Q: What surface of the target does the binder cover?

A: A patch of loops, with aromatic and acidic side chains and exposed backbone, on a DUF3024 domain-containing protein from Janthinobacterium. All structures and binding outcomes here are computed, not measured.

Q: The target sequence is MTGKELARSAHHVVTHDYEHARATAADGRQASVGEFYGDPAVALIDAQEKWCAVAGEGLVLCRLEQPFGQCTAYFREPGATVWITDLRQTGPFALQWQGEDGAWSTLDFDFDTM

The starting binder, a 65-residue minibinder, is QRLTEASFRSPMDRMIFRMARDALIARLFPGEGAALAERVRSGYERLSPEERRKFEEFLRALEAQ

In silico complex, binder last:
């Protein structure tokens, strides 16, 4: 494993090397799970290992089931970047993210519409 | 005195400083720096007006070193 570990679960690890984040599955699959400006600050792996999120300059949400490594970016619109300092899971397809001001906000998502 | 990312406590400020440093590097190596210039352009577009002003300030400071 190369790079710095951001999160680990029973069957996956998320690492970053500089601004590039990667997920590695126990079966050897690897995928890019984010490219950021600035080193990503935090990652979160779903308790059921269906998805992961990586955040810092915005947030990138990725599938860990089929298709492995399919990702969607959030909070990266022109003029609207946020810096995310922390993440926590609040449901099977829901998380909260913390901004630099310490405030928590909710993201609910549905992979069928991603 | 030389500025580095460690000169800044705010993660956002560190990111903006890195972006300004990358802009300077890309100017110095136009052919080899084309991919870096694109990263800088994309990142800069995501910045607010206040953050863009900070980028300009950091870039000027780096140019003065």
């Amino acid at each position: 494993m190369t790079g710095k570990e951001l999160a680990r679960s029973a069957h996956h690890v998320v690492t970053h090397d500089y601004e590039h984040a990667r997920a590695t599955a126990a079966d050897g699959r690897q995928a890019s799970v984010g490219e950021f400006y600035g080193d990503p600050a935090v990652a979160l792996i779903d308790a059921q290992e269906k998805w992961c999120a990586v955040a810092g300059e915005g947030l990138v949400l990725c599938r860990l089931e089929q298709p492995f490594g399919q990702c969607t970016a959030y909070f990266r619109e022109p003029g609207a970047t946020v810096w995310i300092t922390d993440l926590r899971q609040t449901g099977p397809f829901a998380l909260q993210w913390q901004g630099e001001d310490g405030a928590w906000s909710t993201l609910d998502f549905d992979f069928d519409t991603m | 005195q030389r500025l580095t990312e460690a000169s800044f406590r705010s993660p956002m400020d560190r990111m903006i400083f890195r972006m300004a440093r990358d802009a300077l590097i890309a100017r110095l190596f136009p052919g080899e720096g084309a991919a870096l210039a694109e990263r800088v352009r994309s990142g800069y577009e995501r910045l607010s007006p206040e953050e863009r002003r900070k980028f300009e300030e950091f870039l000027r400071a780096l140019e003065a070193q």

How do they meet?

A: The binder's first helix lies across target W83, Y37 and Y18. Its second helix also touches target Y37 and pairs with the backbone of target G79 to T81. Each trial mutates the binder and is compared with the reference, the best design so far.

Q: Is S10R+L28I favourable or unfavourable for binding?

A: Favourable, by prediction, and it becomes the reference. In the loop before the first helix, binder S10 hydrogen-bonds to target E100, and arginine turns this into a salt bridge. Position 28 has no lasting target contact with either side chain, so the charge pair is the likelier cause, though it is not tested alone.

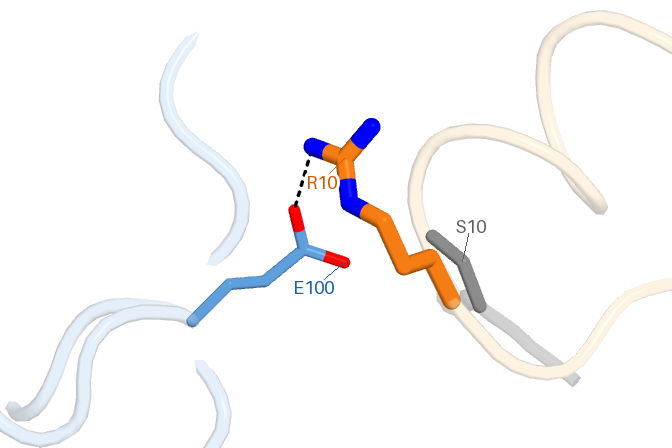
S10R beside target E100, with the old side chain gray, the new one orange and the target blue. Each close-up shows one of several predicted models, with close polar atoms joined by dashes; the text goes by what most predictions agree on, which may be fewer bonds.

Q: Suppose I claim R39W+V40P binds better than the reference. Do you agree?

A: No, it is predicted to bind far worse, with no reliable placement on the target. In the second helix, binder R39 forms a salt bridge with target E19, hydrogen-bonds to the F36 backbone and rests on Y37. Tryptophan lacks that charge, and proline at 40, where valine grazes target Y37, could distort the helix.

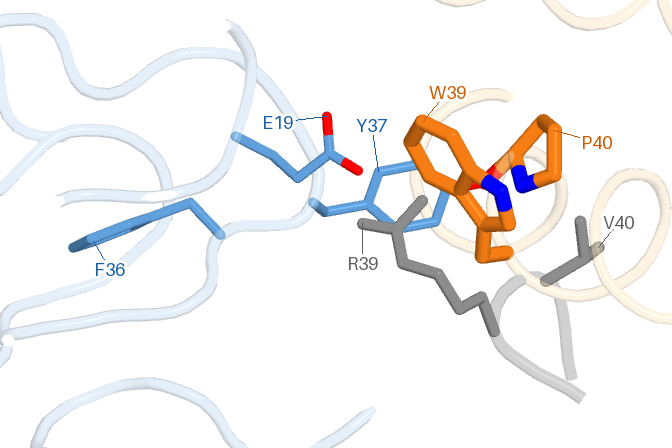
R39W+V40P with target E19, F36 and Y37.

Q: Does M12W+R46H disrupt association with the target?

A: Yes, severely in the prediction, leaving the binding mode uncertain. Binder M12, in the first helix, packs against target T81 and W83, where tryptophan may be too bulky. Binder R46, ending the second helix, forms a salt bridge with target E57 that the shorter, mostly neutral histidine is unlikely to keep.

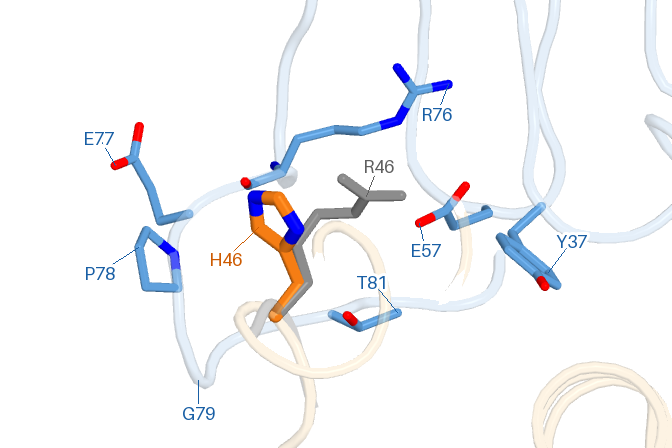
R46H overlaid on the earlier pose, with target E57, R76 and T81.

Q: Is binding lower or higher after M12Y+R21Y+R46K?

A: Predicted binding is much lower, and no convincing complex emerges. Lysine keeps the charge at binder position 46 but has less reach than arginine. Position 12 again gets a ring, and binder R21, which hydrogen-bonds to target Y18, is replaced too, so the blame cannot be assigned.

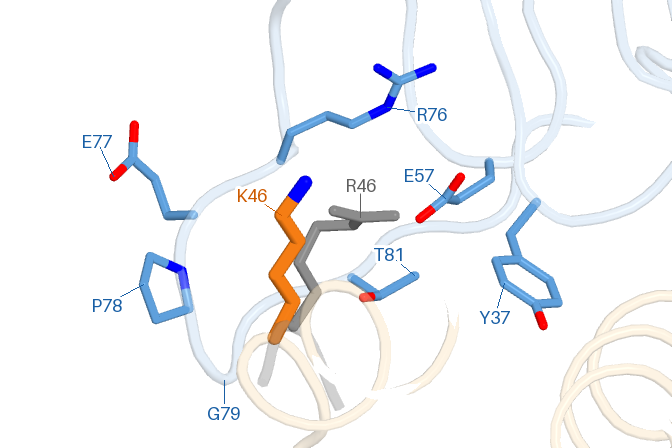
R46K overlaid on the earlier pose, with target E57, R76 and T81.

Q: Is R18Y+M19Q+D22A favourable or unfavourable?

A: Strongly unfavourable in the model, which finds no dependable pose. All three sit in the first helix. Binder R18 forms salt bridges with target E19 and D39, while binder M19 packs against target Y37 and binder D22 hydrogen-bonds to it. The replacements remove, in turn, the charge, the nonpolar character and the hydrogen-bonding group.

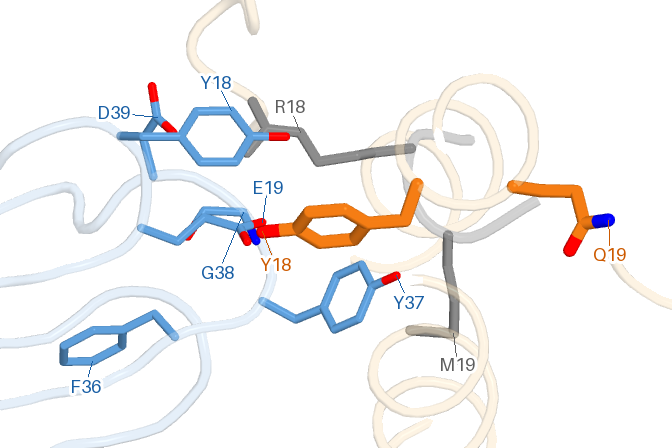
R18Y+M19Q overlaid on the earlier pose, with target E19, Y37 and D39.

Q: Would you agree that P11A+M19A+E45K is a better binder?

A: No, it is expected to bind far worse, and its position is unresolved. Binder P11 rests on target W83 and binder M19 on target Y37, and alanines offer those rings less surface. Binder E45 bonds to target G79 through its backbone, so the effect of reversing its charge is unclear.

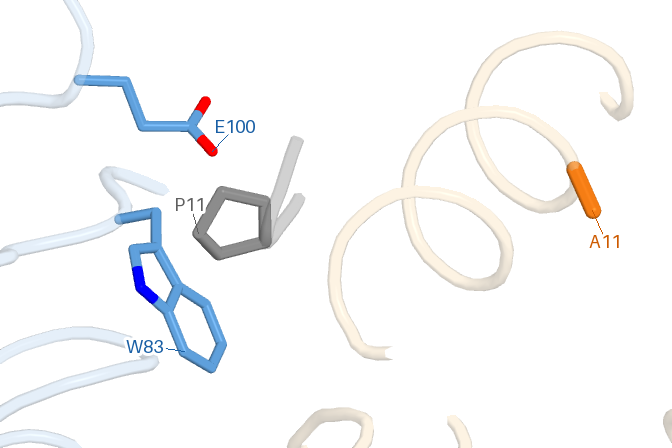
P11A overlaid on the earlier pose, with target W83 and E100.

Q: Does P11G+M19S disrupt association?

A: Yes, the predicted loss is large, again without a trustworthy pose. The same nonpolar contacts with target W83 and Y37 are at stake. Glycine has no side chain and may loosen the start of the helix, while serine is small and polar.

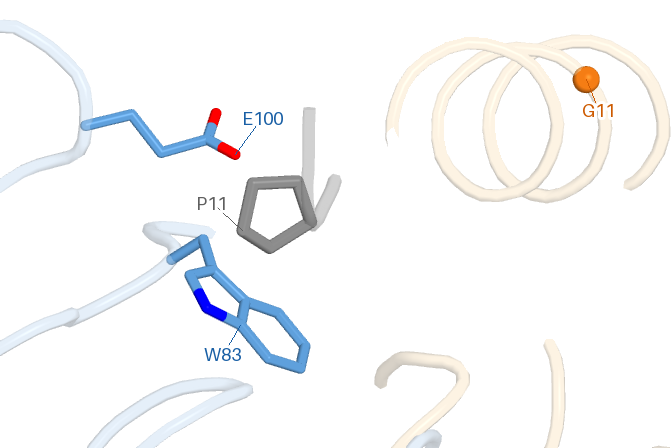
P11G overlaid on the earlier pose, with target W83 and E100.

Q: Is binding lower or higher with M15S+R18Q?

A: Much lower, as computed. Binder M15, in the first helix, spans target Y37, E57 and W83. Serine keeps only the W83 packing and adds a hydrogen bond to the Y37 backbone. Binder Q18 hydrogen-bonds to target E19 but loses the salt bridges, and binder P11 leaves target W83. The new hydrogen bonds apparently cannot compensate.

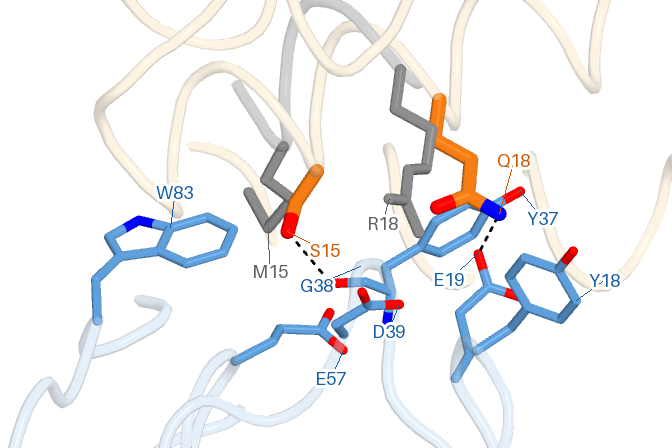
M15S+R18Q with target E19, Y37, D39, E57 and W83.

Q: Is S7T+E51Q favourable or unfavourable?

A: Strongly favourable in the prediction, making it the new reference. Binder loop position 7 stays clear of the target, and position 51, in the third helix, only brushes target T81 before and after. Elsewhere, binder M12 gains packing on target V82 and binder L47 on target T81, while binder R21 loses its hydrogen bond to target Y18. Shedding a negative charge may suit this acidic patch, but the mutated residues' own contacts do not explain the gain.

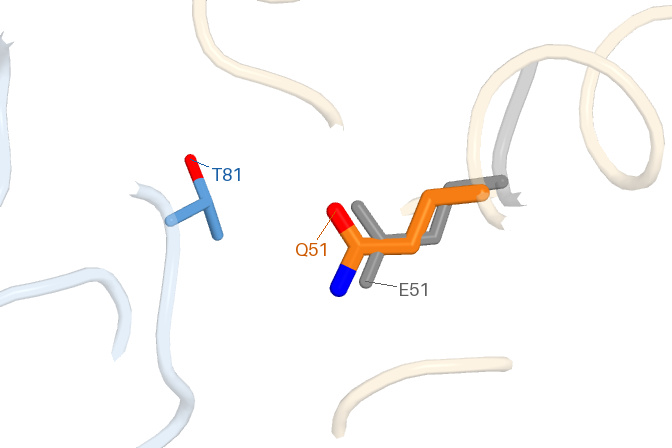
E51Q beside target T81.

Q: My claim is that R21N+R46Y binds better still. Agreed?

A: No, modelled binding is far worse. Binder Y46 packs along target R76, E77 and P78 and keeps the backbone bond to G79, but loses the salt bridge to E57 and the bonds to A80 and T81. Binder M12 and L47 also leave target T81. Binder R21 was only skimming target Y18, so position 46 is the likelier cause.

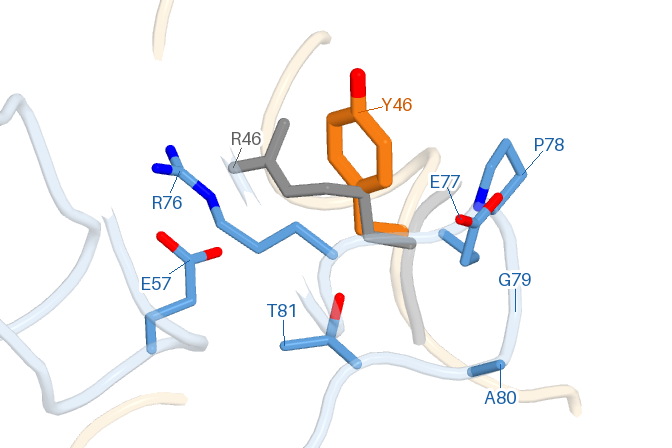
R46Y with target E57 and R76 through T81.

Q: Does R10G+L47V disrupt association?

A: Yes, heavily, according to the prediction. Glycine gives up the salt bridge to target E100. In the loop after the second helix, binder L47 packs on target T81, whereas the shorter valine merely grazes target G79. Binder P11 gains contact with target E100, seemingly a poor exchange.

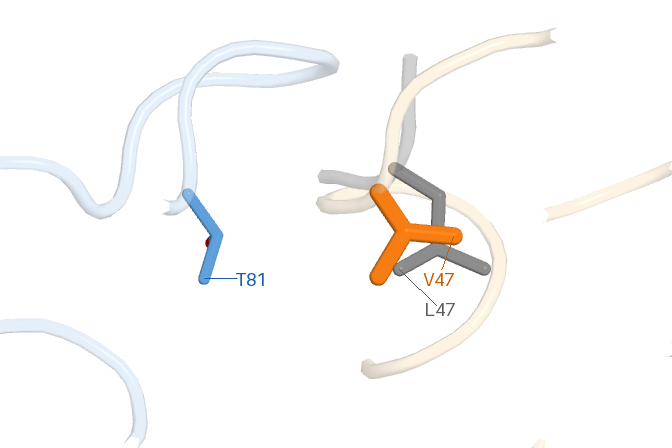
L47V beside target T81.

Q: Is binding lower or higher after M12L+S42A+G43A?

A: Predicted binding is higher, and this becomes the reference. Binder L12 drops contact with target T81 and V82 but keeps the W83 packing and the backbone bond to E100. Binder A43 packs against target Y37, which glycine hardly reached. Position 42 stays off the target, though both alanines may steady the second helix. New hydrogen bonds join binder R18 to target Y18 and binder Q51 to the target T81 backbone, while R18 leaves target G38. No one mutation can take the credit.

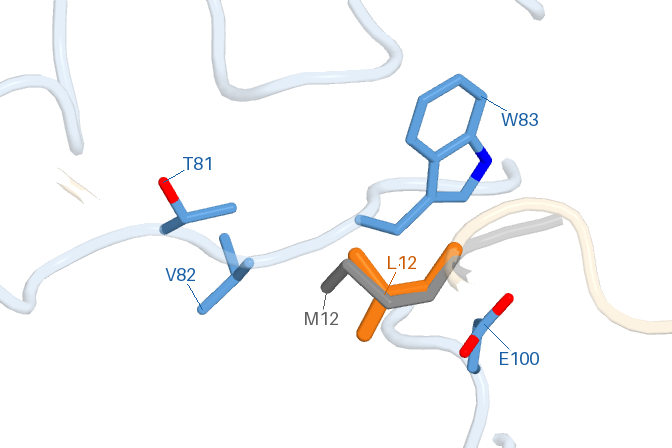
M12L with target T81, V82, W83 and E100.

Q: Is R18F+R39Y favourable or unfavourable?

A: Very unfavourable, the model says. Binder F18 only skims target Y37, while binder Y39 packs against it and hydrogen-bonds to its backbone. The salt bridges to target E19 and D39 vanish, as does binder R10's to target E100. Rings seem poor substitutes for positive charge here.

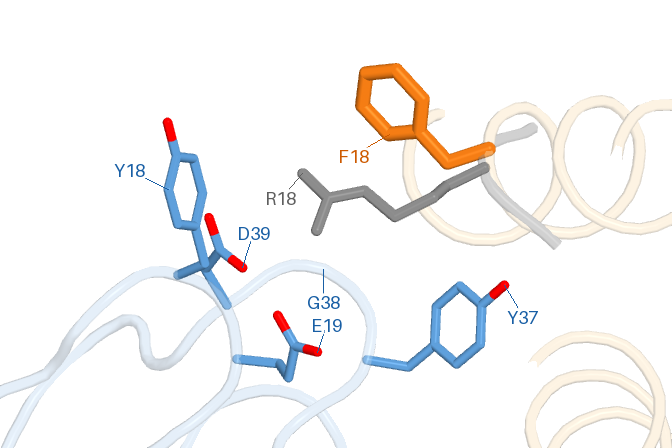
R18F with target Y18, E19, Y37 and D39.

Q: Do you agree that D22E+A43R outbinds the reference?

A: No, it is computed to bind far worse, with no credible placement. Both binder positions touch target Y37. Glutamate's extra length may spoil the hydrogen bond from position 22, and arginine may not fit where alanine does.

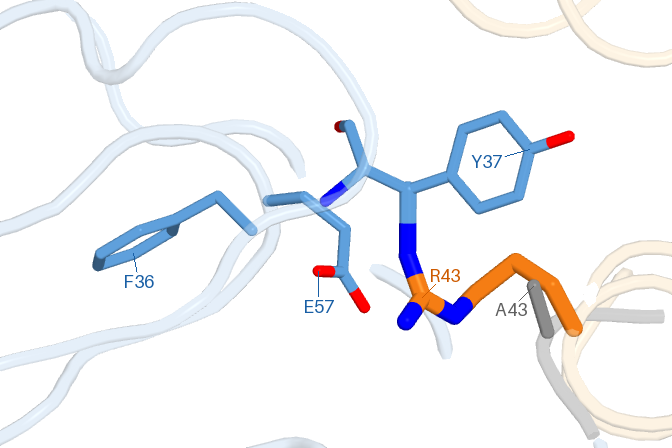
A43R with target F36, Y37 and E57.

Q: Does M15W+D22E+E45I disrupt association?

A: Yes, the model predicts a large loss and cannot settle on a pose. A rigid tryptophan may crowd the space that binder M15 fills between target Y37 and W83. D22E recurs, and isoleucine could disturb binder position 45's backbone bond to target G79.

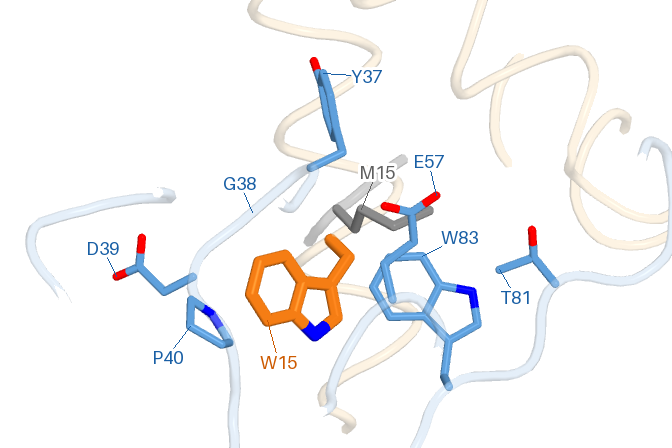
M15W with target Y37, E57 and W83.

Q: Is binding lower or higher after R39W+V40I+E45T?

A: Far lower by prediction, with the complex ill-defined. Binder V40 now packs on target Y37, and isoleucine is a mild substitute, while threonine at 45 suits a helix less well. R39W fares badly here even without a neighbouring proline, suggesting that the salt bridge to target E19 matters.

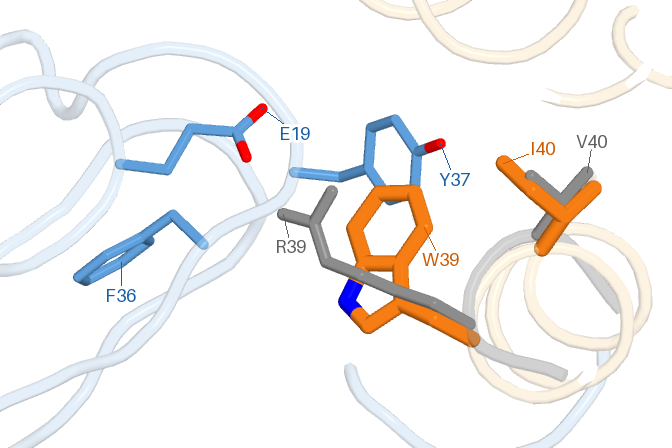
R39W+V40I overlaid on the earlier pose, with target E19, F36 and Y37.

Q: Is L12E+M19K+L36R favourable or unfavourable?

A: It is predicted to be highly unfavourable, and the pose is uncertain. Binder L12 packs on target W83 and binder M19 on target Y37, which binder L36 grazes from the second helix. Charges at these nonpolar sites are probably costly to bury.

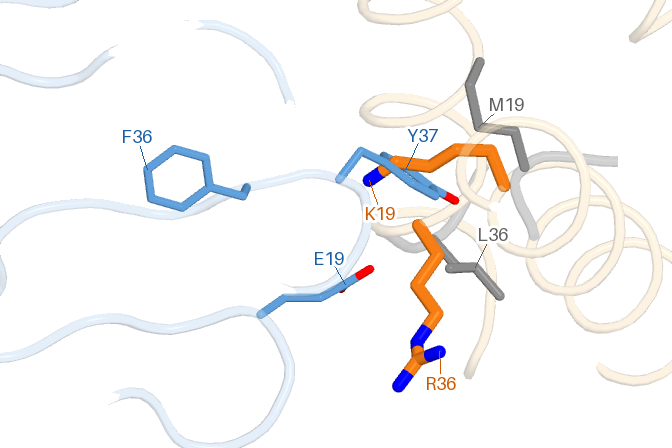
M19K+L36R overlaid on the earlier pose, with target E19, F36 and Y37.

Q: Would you agree that L12V+R39Q+R46H is a better binder?

A: No, expected binding is far worse, with no reliable arrangement. Glutamine and histidine remove the charges paired with target E19 and E57, and valine may reach target W83 less well than leucine.

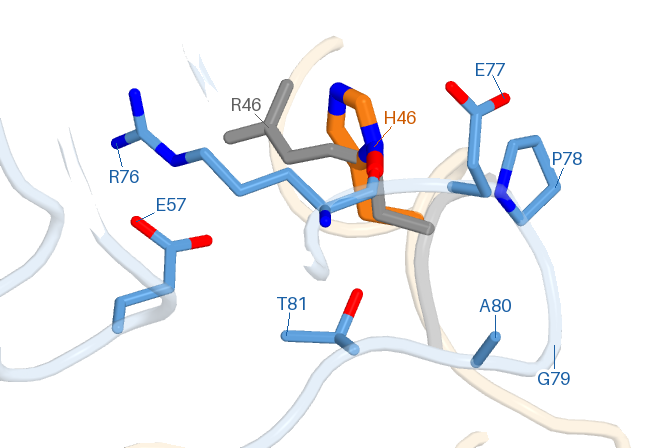
R46H with target E57 and R76 through T81.

Q: Which design comes out best?

A: The one carrying S7T+S10R+M12L+L28I+S42A+G43A+E51Q. It is predicted to bind far better than the start, with a confidently modelled interface.

Its sequence is QRLTEATFRRPLDRMIFRMARDALIARIFPGEGAALAERVRAAYERLSPEQRRKFEEFLRALEAQ

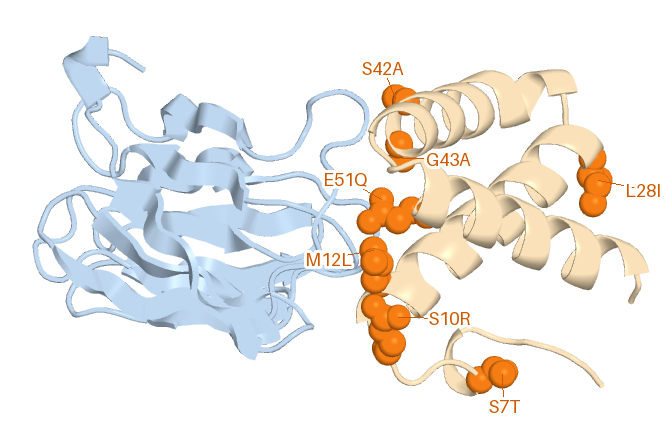
The final complex, target pale blue and binder pale orange, with side chains that differ from the start as orange spheres.

Q: What does this target want from a binder?

A: Every trial combines mutations, so individual roles are inferred. The predictions favour arginines facing the target's acids: binder R10 at E100, R18 at E19 and D39, R39 at E19, and R46 at E57. They favour nonpolar side chains of moderate size around its rings, with binder P11, L12 and M15 on target W83, and binder M15, M19, V40 and a small A43 on target Y37, which also hydrogen-bonds to binder D22. Along target G79 to T81, they favour backbone pairing from binder positions 45 and 46, supported by binder L47 and a neutral Q51. They disfavour replacing those arginines, shrinking or charging the nonpolar contacts, and adding bulky rings at binder positions 12 and 15.